The target is a bacterial globin domain-containing protein.

Target sequence: MSTGGEAVDRETMAAARASCDRCCAVPRFFEDFYNNFFARCPQARAMFARTDFERQHKLLRHAFGLLLNFPKQPAWEPTILARVAERHSRRDLGVDPSLYAPFIDALIETVRHCDPEFTPAVEDAWRKTVRKGVEYMQAKY

Starting nanobody, numbered sequentially along the chain: QVQLVESGGALVQPGGSLRLSCAASGFTVSDYTMRWYRQAPGKEREWVAGMSAGSGSTSYEDSVKGRFTISRDDARNTVYLQMNSLKPEDTAVYYCNVFTNREYWGQGTQVTVSS

Structure prediction before any mutation:
């Protein structure tokens, strides 16, 4: 019996998506995310040395959408994250899976900064909703 | 240095009104998401209202919707909470909050609703 991957209920997913919409409307949200991530993982900064951050912010917005929608996918369907996971695997960019935990922590910190409606329930909704997609990404390394 | 100073808390009767002020220094209020929280005796601090950076879009906890209004005066660098139709359950210390490079709280202002 599989455990730990319990279905995320619809209300939890909706709360995370609503929070994401509120945060994405805040002008500094994506910049603050990367500042928070690099503060937690200075070693990751080199990976972004040649990054066009205006373009990167758009890619990140899309990536958050993929993570937030991942729990909707039936287990038998190809995942919306499949190409992103392959890109990050050892077969391509080789992004160390140990970076996903601090990535999520930085995301939650930034949501706390930016969401006018931040509560512990909002944090819980985010963590529950993105967990399955992050586990998928780690498994595909 | 970032500082938040709340004022305007008072003793009022049920049905009354108060306006709380949060005077901010060390940052521009329109550049950051500003929030009001409250803490009643023996309870955990709870979110009341928020105003998004930039656009100034507002959000409210369900029990205060229609009674409380968050607003901002950019010229005075001040955030307000207009509280109408006050009820005994609104009794609490009210705190202003912002996250700039870290989280800052004001000292709080006491609102007491009692006959």

All structures and binding outcomes described here are computational predictions, not measurements.

## Variant 1: A53K

The binder's Ala53, in CDR2, only grazes target Val26 and Pro27. Lysine here gives a poorer predicted binder than the parent, the starting design. The variant finds no reliable pose, so contacts cannot explain the result, and the edit is dropped.

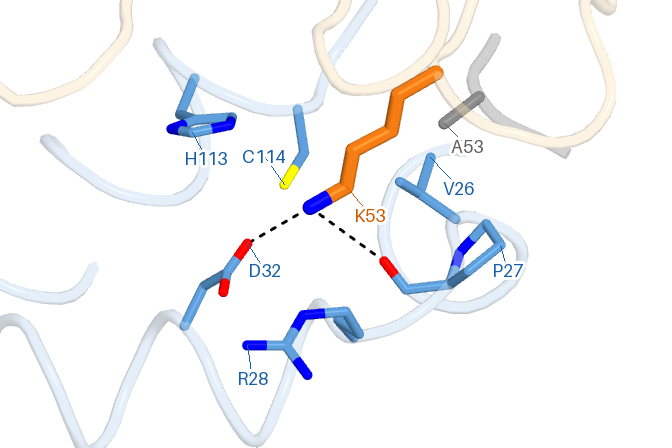
A53K near target Val26, Pro27, Asp32 and His113, with the old side chain gray, the new one orange and target residues blue. Dashes in these pictures mark polar contacts in a single prediction; some don't hold up in repeat predictions, and the text doesn't count them.

## Variant 2: G50P

Gly50, also in CDR2, lightly touches target Pro116. The calculation disfavors proline, and the parent stands. No dependable binding mode emerges; proline's rigid ring and missing backbone NH may disturb the strand leading into the loop.

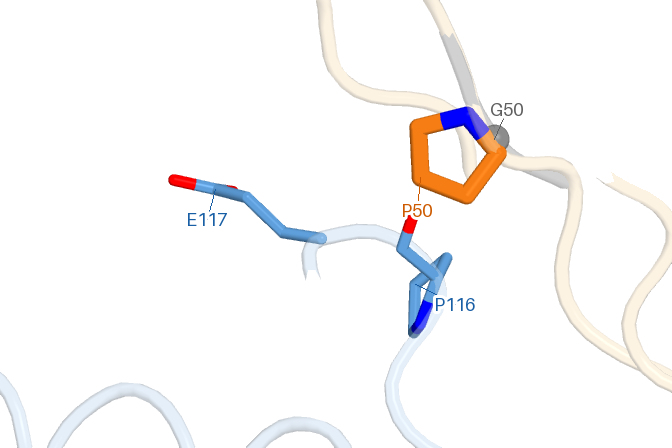
G50P laid onto the parent's pose, with target Pro116 and Glu117.

## Variant 3: F99L

In CDR3, Phe99 rests against target Arg112 and His113. Leucine is expected to reduce affinity and is not kept. The pose is again uncertain, but a smaller, branched side chain probably covers these residues less well than a flat ring.

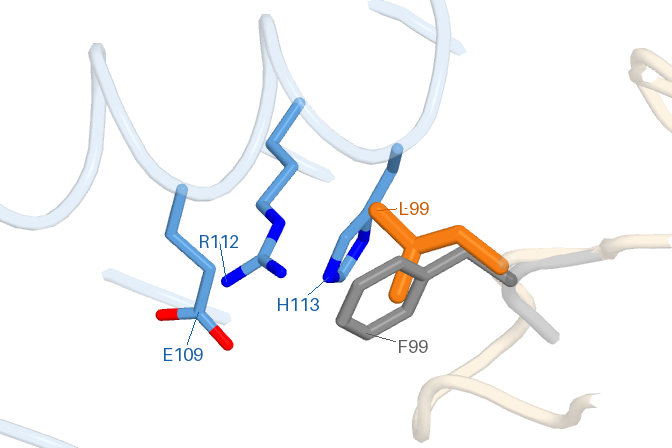
F99L laid onto the parent's pose, with target Glu109, Arg112 and His113.

## Variant 4: S59Y

Ser59 in CDR2 contacts target Glu117 and hydrogen-bonds to it. Tyrosine gives a far better predicted binder, which becomes the parent. Tyr59 gives up Glu117 and packs against target Arg22 and Pro116. Aromatic rings pair well with proline and arginine, and this broader contact likely outweighs the lost bond.

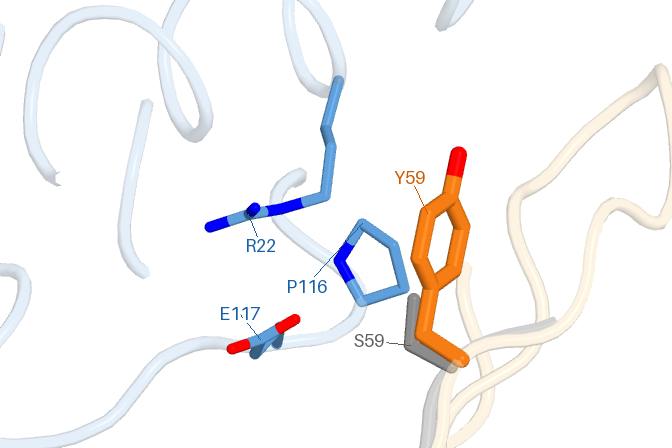
S59Y with target Arg22, Pro116 and Glu117.

## Variant 5: F99Y

In the new parent, Phe99 leans on target His113. Adding a hydroxyl leaves predicted affinity about the same, so the parent stays. Tyr99 contacts both Arg112 and His113, but its hydroxyl finds no hydrogen-bond partner on the target, which may be why little changes.

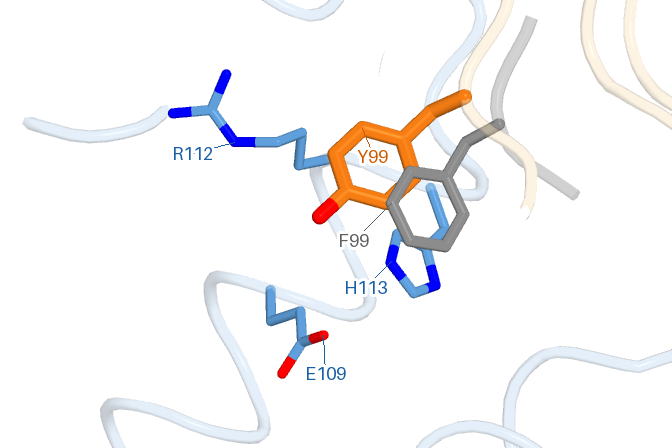
F99Y with target Glu109, Arg112 and His113.

## Variant 6: S52A, A53K and F99Y

In CDR2, Ser52 brushes target Pro116 and Ala53 brushes Val26 and Pro27, while Phe99 in CDR3 packs against His113. Together the edits are expected to enhance affinity, and all three carry forward.

Ala52 settles against Pro116. Lys53 lies along Val26 and Pro27, forms a salt bridge with target Asp32 and hydrogen-bonds to His113. Tyr99 packs against target Glu109, Arg112 and His113, with a hydrogen bond to Glu109 and a backbone one to His113. The binder's Tyr32 also gains contact with His113.

This variant cannot apportion the credit. Since A53K alone was disfavored in the starting design, its effect appears to depend on the rest of the binder.

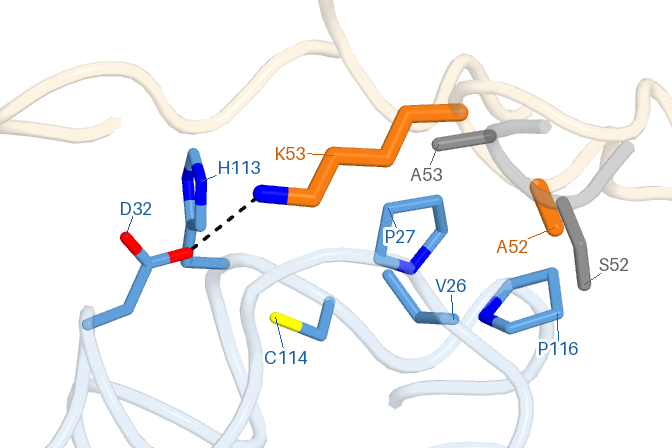
A53K and S52A with target Val26, Pro27, Asp32, His113 and Pro116.

## Variant 7: Y99W

Tyr99 spans target Glu109, Arg112 and His113. Tryptophan makes a poorer predicted binder, so tyrosine remains. Trp99 keeps Arg112 and His113, hydrogen-bonding to the latter, but loses Glu109. The binder's Tyr32 and Lys53 also let go of His113, and its Trp47 leaves target Thr119. The larger ring may be displacing its neighbors.

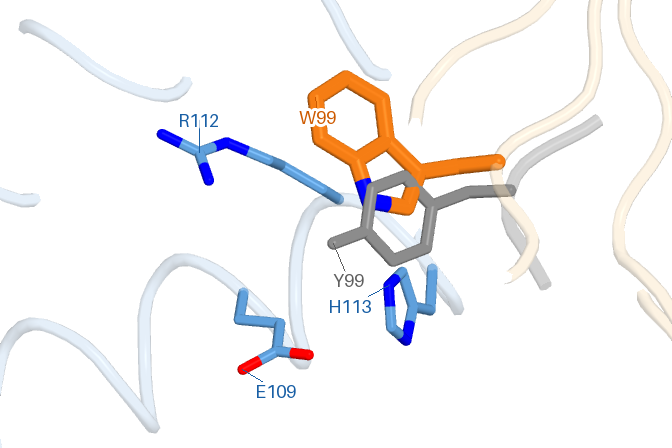
Y99W with target Glu109, Arg112 and His113.

## Variant 8: Y32V, G54P and T100W

Tyr32 in CDR1 packs against target His113, Gly54 in CDR2 skims Pro27, and Thr100 in CDR3 makes a backbone hydrogen bond with His113. The combination is strongly disfavored by the calculation and is discarded.

Pro54 packs against Pro27, but Val32 has no stable target contact, Trp100 only grazes His113, and Tyr99 loses its backbone bond to that residue. A looser hold on His113 is a plausible cause, though no single edit can be blamed.

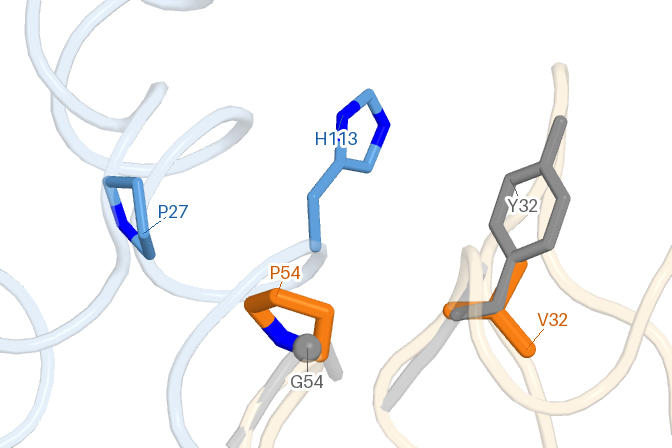
G54P and Y32V with target Pro27 and His113.

## Variant 9: K53A

Lys53 contacts target Val26, Pro27, Asp32 and His113. Returning it to alanine is expected to reduce affinity, and lysine is retained. Ala53 makes only glancing contact with Val26 and Pro27, and the salt bridge and hydrogen bond vanish. The binder's Tyr32 also loses His113, and Tyr99 stops packing against Glu109 and Arg112. This isolates a contribution from Lys53 in this parent, likely through its own contacts and by steadying others.

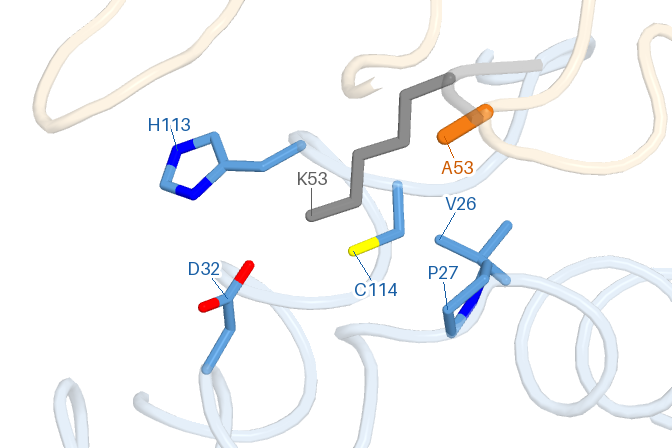
K53A with target Val26, Pro27, Asp32 and His113.

## Variant 10: G54Y

Gly54 has only a faint contact with target Pro27. The calculation favors tyrosine, making this variant the parent. Tyr54 packs against target Pro27 and Arg28 and hydrogen-bonds to Arg28. The binder's Ser55 now meets Pro27 too, although Trp47 loses Thr119. The gain probably comes from covering a loop surface that glycine left open.

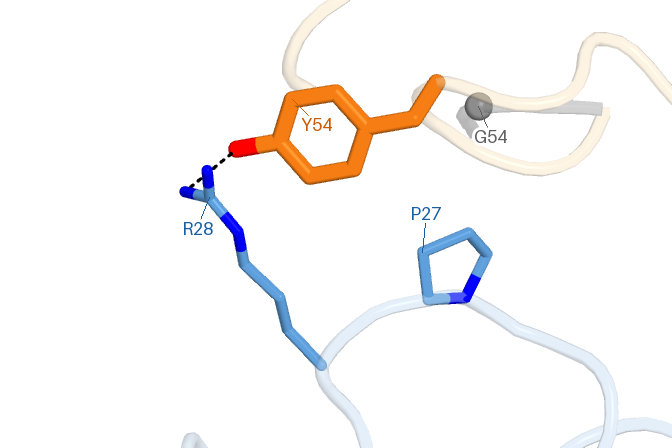
G54Y with target Pro27 and Arg28.

## Variant 11: T100K

Thr100 makes a backbone hydrogen bond with target His113. Lysine gives a much poorer predicted binder and is set aside. Lys100 hardly reaches His113, and the bond is gone. A positive charge may be unwelcome near target Arg112 and His113, though the contacts do not show this.

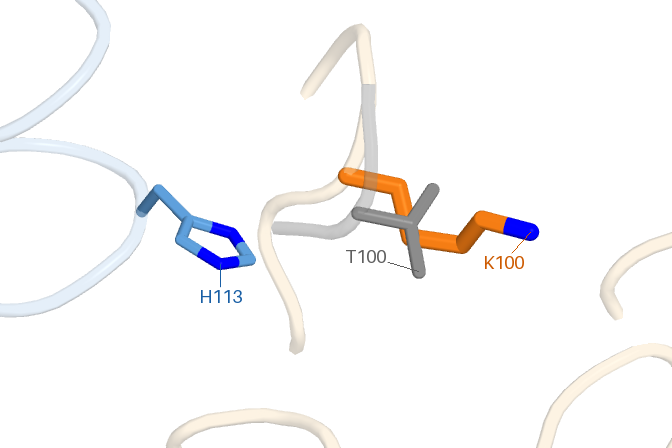
T100K with target His113.

## Variant 12: T100I

The same Thr100, with its backbone bond to target His113, becomes isoleucine. Predicted affinity is essentially unchanged, and the parent keeps threonine. Ile100 also loses the bond, so that loss alone cannot explain the lysine result. Isoleucine, like threonine, is uncharged and beta-branched, which may matter more.

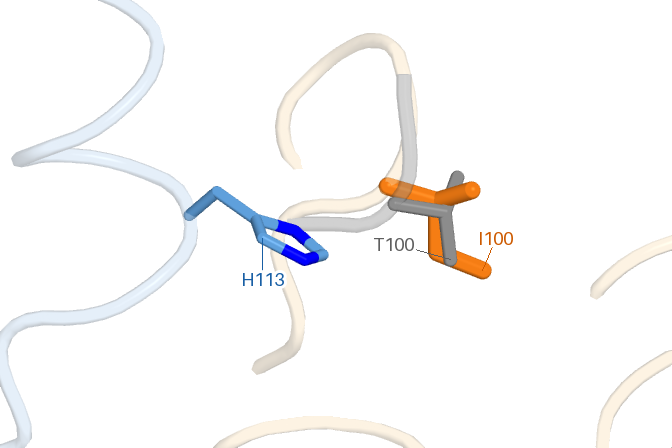
T100I with target His113.

## Variant 13: Y59S

Tyr59 packs against target Arg22 and Pro116. Restoring serine is expected to reduce affinity sharply, so tyrosine stays. Ser59 just brushes Pro116 and Glu117 without recovering its original hydrogen bond. The ring's packing thus appears to remain important despite the later edits.

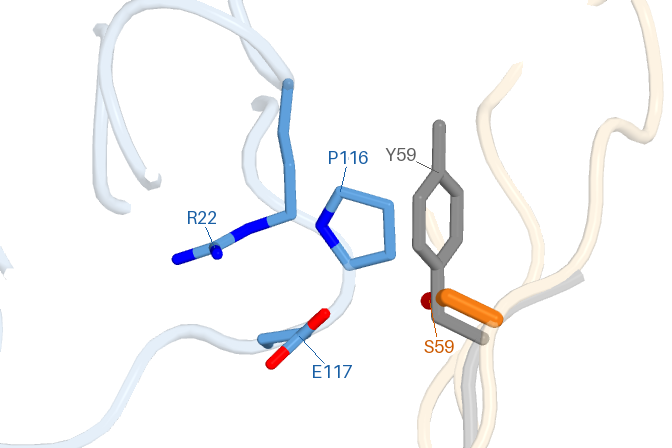
Y59S with target Arg22, Pro116 and Glu117.

## Variant 14: K53P

Lys53 rests on target Val26, pairs with Asp32 and hydrogen-bonds to His113. Proline is heavily disfavored by the calculation and is not adopted. Pro53 retains only Val26. The binder's Tyr54 loses Arg28, while Tyr32 shifts from His113 to Arg28. Proline removes the charge, as alanine did, and may also reshape CDR2.

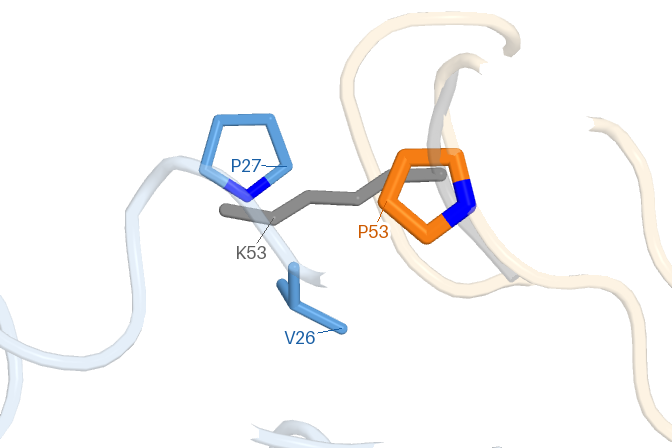
K53P with target Val26 and Pro27, the parent laid onto the variant's pose.

## Variant 15: Y54W

Tyr54 covers target Pro27 and Arg28 and hydrogen-bonds to the arginine. With tryptophan the design is a far poorer predicted binder, and the parent holds. No reliable pose results, leaving the cause uncertain; the bulkier ring may fit badly, and it lacks tyrosine's hydroxyl.

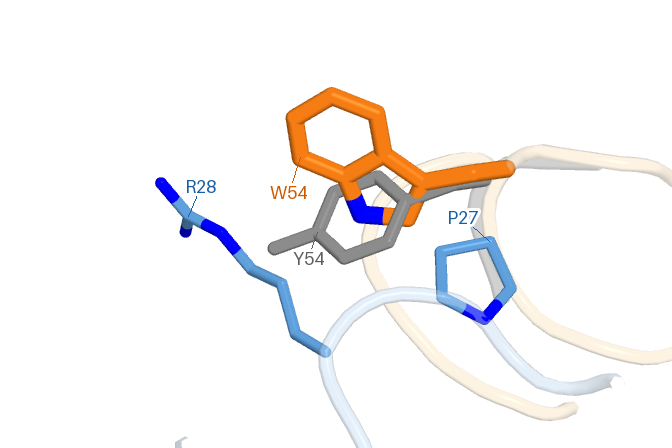
Y54W with target Pro27 and Arg28.

## The best design and what the predictions favor

Variant 10 is the best overall, carrying S52A, A53K, G54Y, S59Y and F99Y. It is a far better predicted binder than the start, with a confidently modelled interface.

Final sequence: QVQLVESGGALVQPGGSLRLSCAASGFTVSDYTMRWYRQAPGKEREWVAGMAKYSGSTYYEDSVKGRFTISRDDARNTVYLQMNSLKPEDTAVYYCNVYTNREYWGQGTQVTVSS

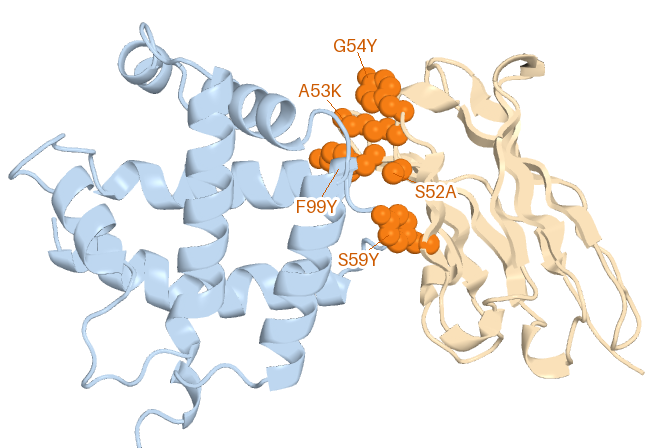
The final complex, with the target pale blue, the binder pale orange and side chains that differ from the start as orange spheres.

The predicted interface centers on target Arg112 through Phe118, whose backbone hydrogen-bonds to the binder's Thr33, Arg35, Tyr37 and Trp47. These bonds appear in both the starting and final designs, though no edit tests them.

Around this core, the predictions favor tyrosine at binder position 59, against target Arg22 and Pro116, and at 54, against Pro27 and Arg28. With Ala52, Tyr59 and Tyr99 present, they favor lysine at 53, reaching target Asp32 and His113. Position 99 suits a single aromatic ring over target Arg112 and His113, and 100 accepts threonine or isoleucine. The separate contributions of the binder's Ala52 and Tyr32 remain unresolved.

The predictions argue against proline at binder positions 50 and 53, tryptophan at 54 and 99, leucine at 99, lysine at 100, and shrinking Lys53 or Tyr59 once they are in place.